# Editing a minibinder against a Bacillales general stress protein

The surface this minibinder covers, on a general stress protein from Bacillales, is mostly helical, with some strand and loop mixed in. Valines, isoleucines and phenylalanines provide greasy patches, interspersed with charged side chains. The 84-residue binder lies across them mainly with its first two helices and the loop between.

Target sequence: MTKRIDVENVVKAKETIEELVREGTHKEDIYVFSHETDLEDKMAEVFGTEEVGMKEQGVLNKIKNIFSKRGDELRDQFEALGLSEQSAREAEEVLDDGRLVIVVTSE

Starting binder: DEDEAIEDIAFFIGLFLYDDRDEGFNERQLIIIIRILRRLLARTDDPRIRREIIRLIRRARVRLRRRRARRRGRRRRRRRRRRQ

The two are predicted to dock like this:
């Protein structure tokens, strides 16, 4: 049975994933979704915009794009993982708020 | 907060490095990821964050070795098909 866990930020997401693994959940059953945003802003916070090279930005953009999904594709993915149509809509709203969604599939 | 941002960046990189479902990064992209992780490591003194970044660097090196081995295997298969 597919389970959805909404978390406020990356710190909570990490804590939640660690607890799930400790409780016996396999990593391949855990899916993490995040709003398209803010790796570029975080890199700028750490390195400043002038210190990040074009090659580094390209790799980080690829990482960001994997987590950034269009609305139609996102709902389809949530439903393919086993979320109901309503739960998939709710998950999209959670992501639009800037939070994260963890989906745990069952075997 | 700079340590919080470092941890967030490391978290997203970790998701890719441990997720076998990804389309994967090519060899050059993995080398760049290792470079980013080393730069993050240089920016923090927090032992917990440093240990996590070191784990990620090790994981990225494992991925890089696997990628190089797969590339050599595909080149050998292509040569055998052409000779047949």
């Amino acid at each position: 049975m597919t389970k959805r866990i909404d978390v406020e930020n990356v710190v909570k997401a990490k804590e939640t994933i660690e607890e799930l693994v400790r409780e016996g959940t396999h990593k391949e059953d855990i899916y993490v979704f995040s709003h398209e945003t803010d790796l570029e802003d975080k890199m700028a916070e750490v390195f400043g915009t002038e210190e990040v090279g074009m090659k580094e930005q390209g790799v980080l953009n690829k990482i960001k794009n994997i987590f950034s999904k269009r609305g139609d594709e996102l709902r389809d993915q949530f439903e393919a993982l086993g979320l109901s149509e309503q739960s998939a809509r709710e998950a999209e709203e959670v992501l639009d708020d800037g939070r994260l969604v963890i989906v745990v599939t069952s075997e | 907060d700079e340590d919080e941002a470092i941890e967030d960046i490391a978290f997203f990189i970790g998701l890719f490095l441990y997720d076998d479902r990804d389309e994967g990064f090519n060899e050059r992209q993995l080398i760049i990821i290792i470079r980013i992780l080393r730069r993050l490591l240089a920016r923090t003194d927090d032992p917990r964050i440093r240990r996590e970044i070191i784990r990620l660097i090790r994981r990225a090196r494992v991925r890089l070795r696997r990628r190089r081995a797969r590339r050599r295997g595909r080149r050998r298969r292509r040569r055998r098909r052409r000779r047949q």

Computation supplies every structure here and every verdict on binding; nothing is measured. Each candidate is made from, and compared with, the best design so far, called the parent sequence. Substitutions are always in the binder.

## Q29Y and R43W

Introducing Q29Y and R43W is predicted to leave binding intact. In helix 2, Y29 still lies against target V59 but gives up a hydrogen bond to target K62. W43 keeps arginine's packing on target V46 and F47, losing a backbone hydrogen bond and a salt bridge to target E51. Aromatic packing may offset the polar losses, but neither substitution is kept.

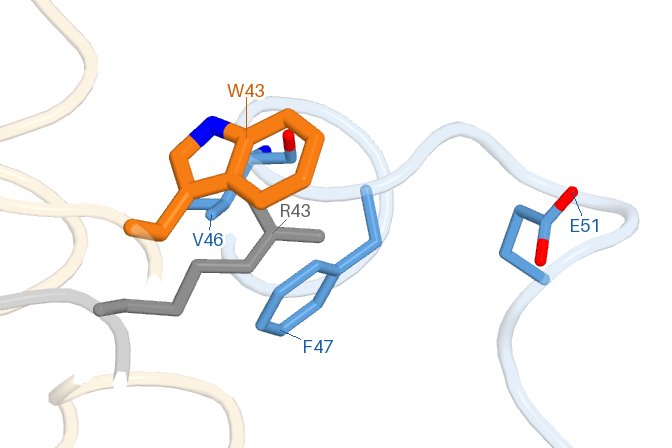
R43W beside target V46, F47 and E51, with the old side chain gray, the new one orange and target residues blue. Dashes in these pictures mark polar contacts in a single prediction; some don't hold up in repeat predictions, and the text doesn't count them.

## F11A

The predicted effect of F11A is favorable. In helix 1, phenylalanine touches target V10, K14 and I17; alanine trades I17 for V11. Binder E7, L15 and Y18 also gain contacts, suggesting that removing the ring lets the helix settle more comfortably. F11A joins the parent sequence.

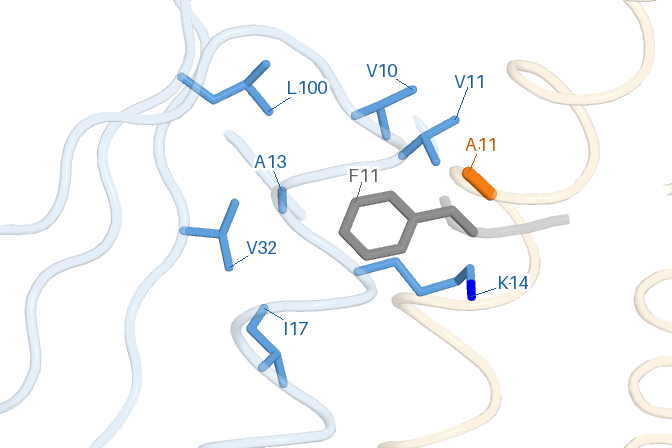
F11A with target residues including V10, V11, K14 and I17.

## D8P

With D8P engineered in, the target is expected to find the binder an unchanged partner. Proline still touches target K42 but loses aspartate's salt bridge to it and the contact with target V10. That bridge appears dispensable, and proline's usual strain on a helix brings no evident penalty here. D8 stays.

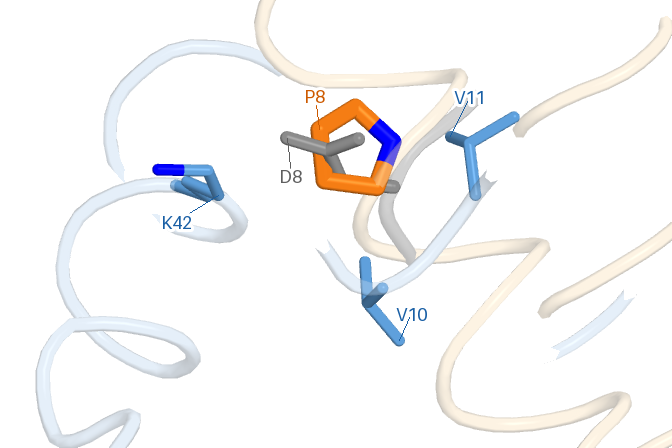
D8P with target V10, V11 and K42.

## A11D

Edited by A11D, the binder is predicted to bind less strongly. Aspartate forms a salt bridge with target K14, but both it and binder E7 lose touch with target V11. Placing a carboxylate beside the target's valines may cost more than the bridge repays. Alanine remains.

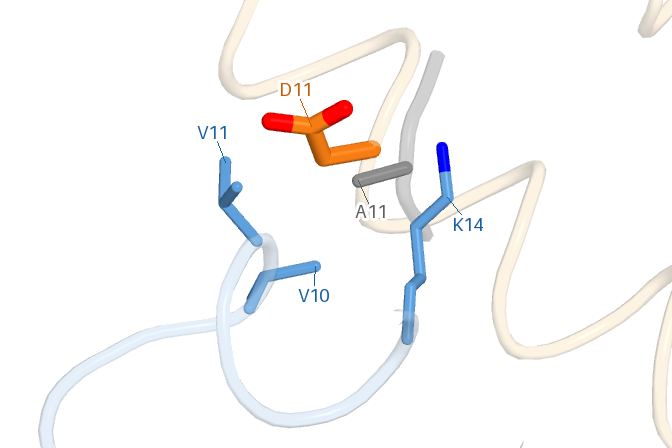
A11D with target V10, V11 and K14.

## I6G

With I6G, binding is expected to stay level with the parent sequence. Isoleucine, early in helix 1, rests on target V46, whereas glycine makes no lasting contact. That packing seems to contribute little, perhaps because binder I9 and R43 also cover V46. The substitution is set aside.

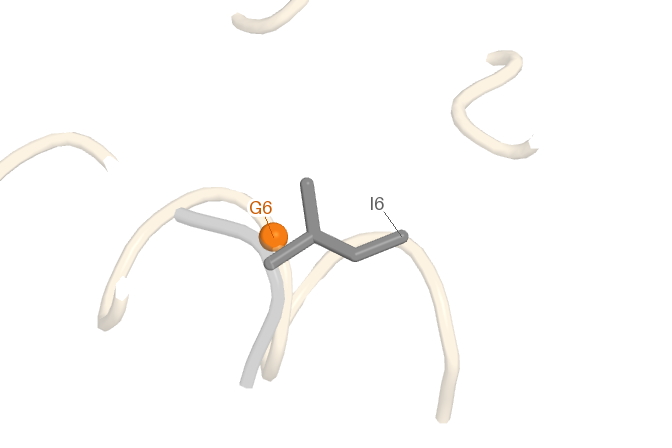
I6G, with the old binder overlaid on the new pose and no target residue near enough to draw.

## F12Y

The next change is F12Y, and the computed outcome is an improvement. This helix 1 ring keeps its contacts with target V10, L39 and F67, while the added hydroxyl allows a hydrogen bond to target D38. Tyrosine plausibly suits a hydrophobic site with a polar rim. F12Y is carried forward.

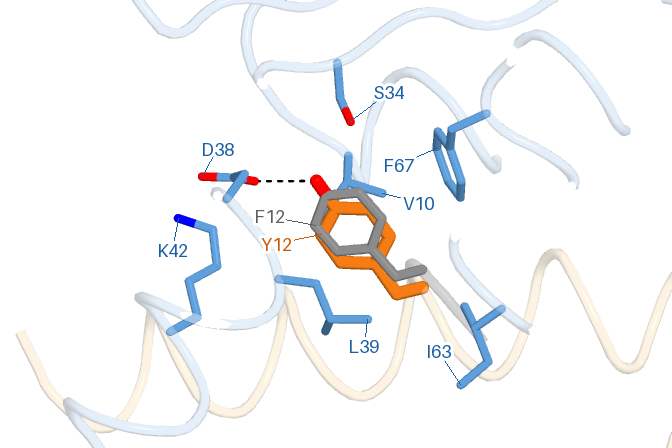
F12Y among target residues including V10, S34, D38, L39 and F67.

## F16Y

Introducing F16Y should preserve binding, according to the prediction. One helical turn further along, either ring lies against target K62, I63 and I66. The hydroxyl finds no hydrogen-bond partner on the target, which may explain why it adds nothing. F16 is retained.

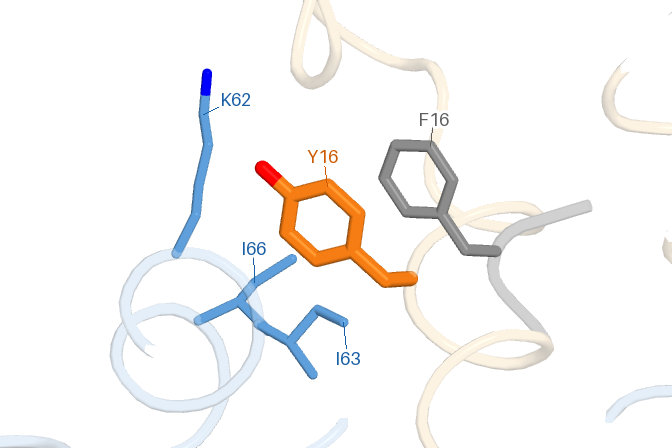
F16Y with target K62, I63 and I66.

## I9F and Y18K

The predicted effect of I9F with Y18K is strongly unfavorable. In the parent sequence, I9 nestles among target L39, K42, M43 and V46, while Y18 touches target E18 and makes a backbone hydrogen bond with target K27. The candidate cannot be placed reliably on the target, so its contacts are unknown. Phenylalanine might crowd its site, or lysine might poorly replace a ring; the pair cannot tell us which. Both are dropped.

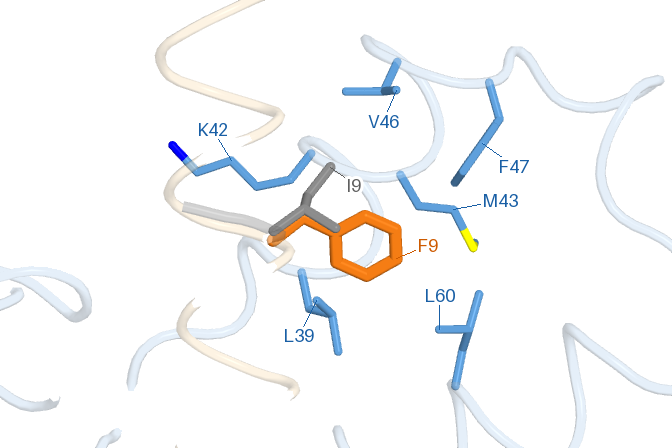
I9F with target L39, K42, M43, V46, F47 and L60.

## E23Y

With E23Y engineered in, the target is predicted to find the binder a looser partner. This loop glutamate only grazes target K62, whereas tyrosine reaches target I66. Meanwhile, binder Y12 loses its hydrogen bond and packing with target D38, and binder L15 leaves target I17. The new loop contact may come at the expense of helix 1's fit. E23 stays.

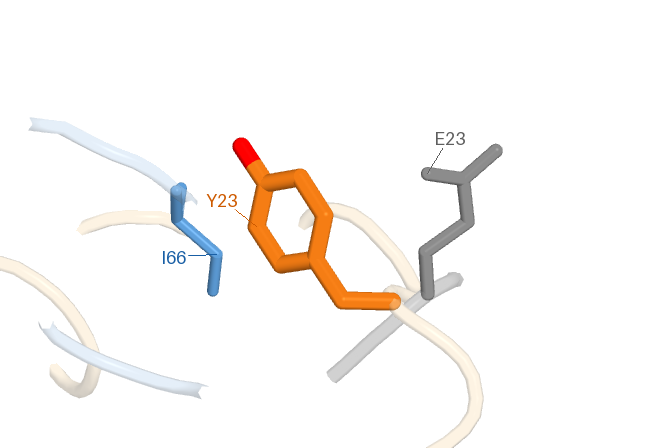
E23Y near target I66, with the old binder overlaid on the new pose.

## F16W

Edited by F16W, the binder is expected to bind just as strongly. Tryptophan meets the same target K62, I63 and I66 as phenylalanine and tyrosine do. This patch apparently accommodates different aromatic rings without rewarding extra size. The parent sequence keeps F16.

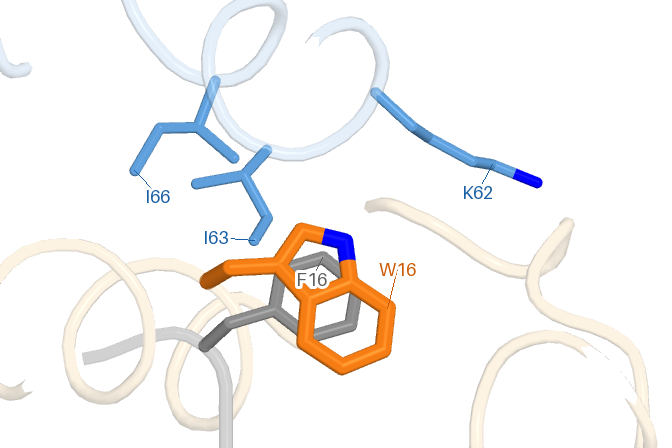
F16W with target K62, I63 and I66.

## D19F and R80N

With D19F and R80N together, binding is expected to increase relative to the parent sequence. D19, at the end of helix 1, merely brushes target K27; phenylalanine settles against target I17, K27 and I30. Neighboring binder Y18 also gains target I17 and V21. Position 80, in helix 3, makes no stable target contact with either side chain. The added hydrophobic packing is the likelier explanation, though neither substitution is tested alone. Both are carried forward.

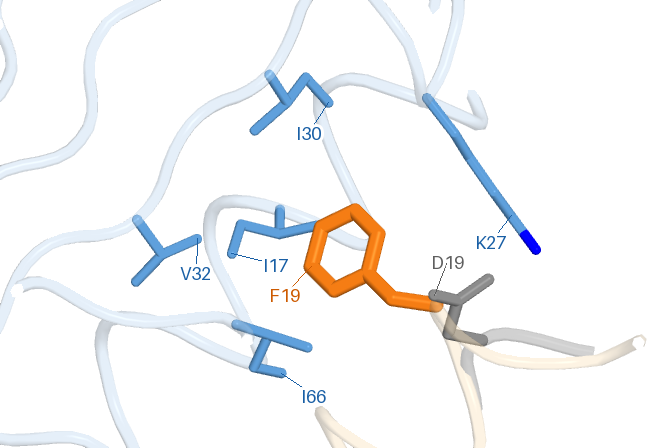
D19F with target I17, K27, I30, V32 and I66.

## Q29D and R83N

Next come Q29D and R83N, and the computed outcome is no change. Aspartate keeps contact with target V59 and turns glutamine's hydrogen bond with target K62 into a salt bridge. Binder F25, however, loses contact with both of those residues, possibly canceling any gain. Position 83 stays clear of the target. Neither substitution is adopted.

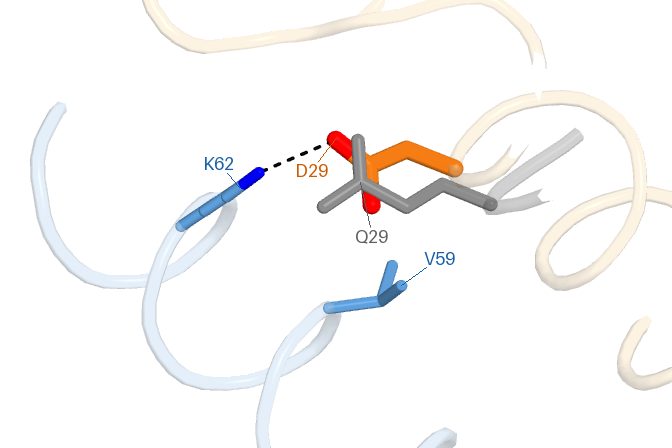
Q29D with target V59 and K62.

## R83N

Introducing R83N alone is predicted to leave binding intact. Neither side chain holds a contact with the target from this end of helix 3. That suggests Q29D is roughly neutral too, rather than masked by its companion. The parent sequence is unchanged.

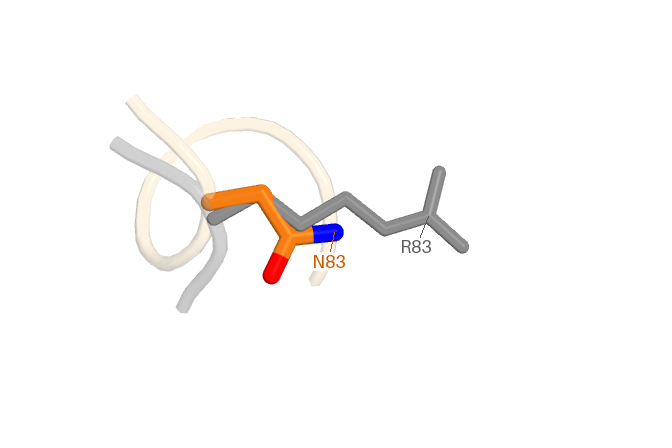
R83N, with no target residue near enough to draw.

## E2K

The predicted effect of E2K is neutral. Glutamate and lysine alike only skim target E45 and V46 from the start of helix 1. Reversing the charge creates no salt bridge with E45, probably because the position is too peripheral. E2 remains.

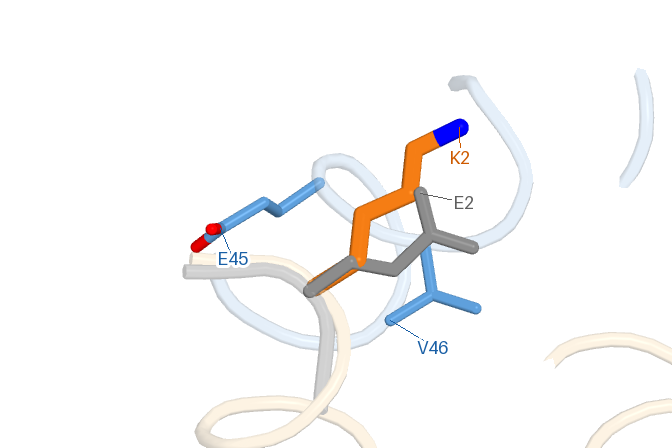
E2K with target E45 and V46.

## D8E

With D8E engineered in, the target is expected to find the binder a looser partner. The longer side chain loses the salt bridge to target K42 and brings its negative charge near target D38. Binder Y12 also loses packing on D38 and a hydrogen bond it has by now formed with target S34. Since proline gives up the same bridge without a predicted penalty, repulsion and the disturbance around Y12 are likelier causes. D8 is kept.

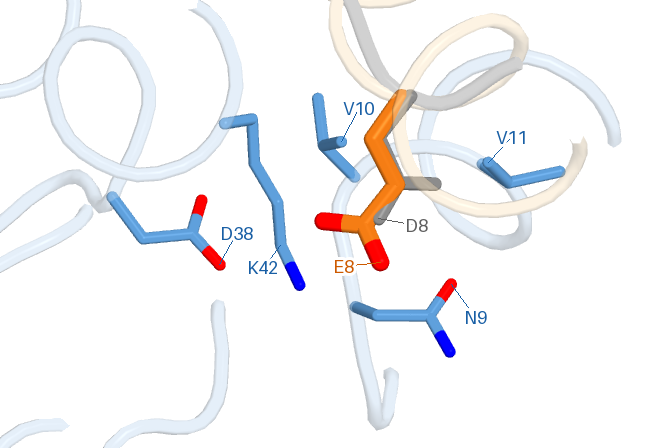
D8E with target N9, V10, V11, D38 and K42.

## Y18F

Edited by Y18F, the binder is predicted to bind just as strongly. Phenylalanine preserves the packing on target I17, E18, V21 and K27, along with the backbone hydrogen bond to K27. The hydroxyl looks unnecessary here, and the parent sequence stands.

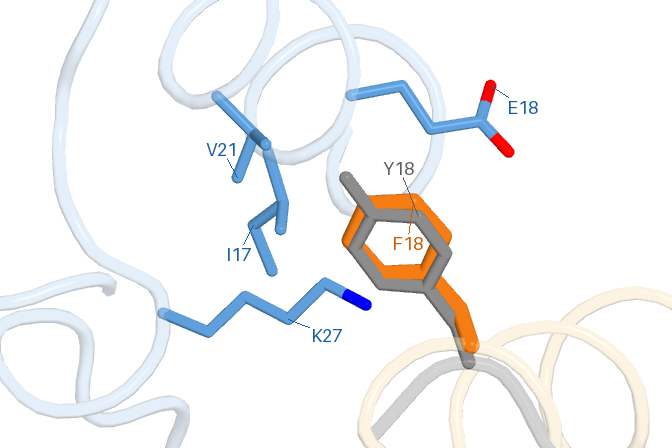
Y18F with target I17, E18, V21 and K27.

## The resulting design

The best design carries F11A, F12Y, D19F and R80N. It is predicted to bind far better than the starting binder, with a confidently modelled interface.

Final binder: DEDEAIEDIAAYIGLFLYFDRDEGFNERQLIIIIRILRRLLARTDDPRIRREIIRLIRRARVRLRRRRARRRGRRRRRRNRRRQ

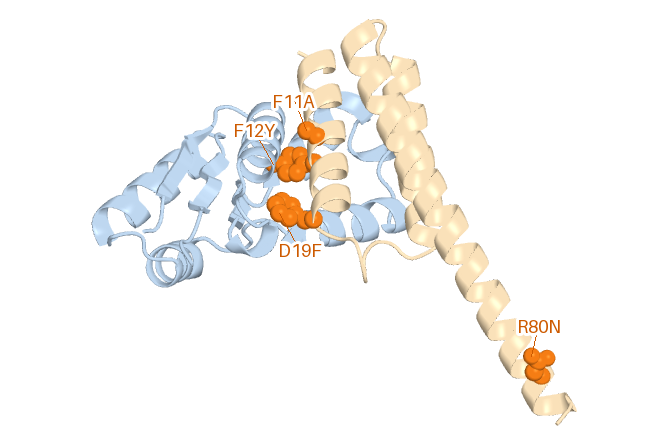
The whole final complex, with the target pale blue, the binder pale orange and side chains that differ from the start shown as orange spheres.

## What this target wants from a binder

The predictions favor a closely fitted helix 1. Binder position 11 does best with small, uncharged alanine beside target V10 and V11. Position 12 prefers tyrosine, which combines packing on target L39 and F67 with hydrogen bonds to target S34 and D38. Phenylalanine at 19 covers target I17 and I30, although its apparent benefit comes paired with R80N. Positions 16 and 18 accept each aromatic tried, and I9 supplies aliphatic packing against target L39, M43 and V46.

Beyond that helix, binder F25, I32, I33, I36 and L40 cover the target's hydrophobic surface around M43, F47, V59 and I63. Binder R35 pairs with target E56, and binder R39 and R43 with target E51. Most of these positions are untested, so their importance is inferred from contacts alone. Positions 2, 6, 29 and 83 tolerate the changes tried.

The predictions argue against phenylalanine or aspartate at 11, glutamate at 8, tyrosine at 23, and especially I9F combined with Y18K. They favor preserving the fit around Y12 over simply adding salt bridges or bulk.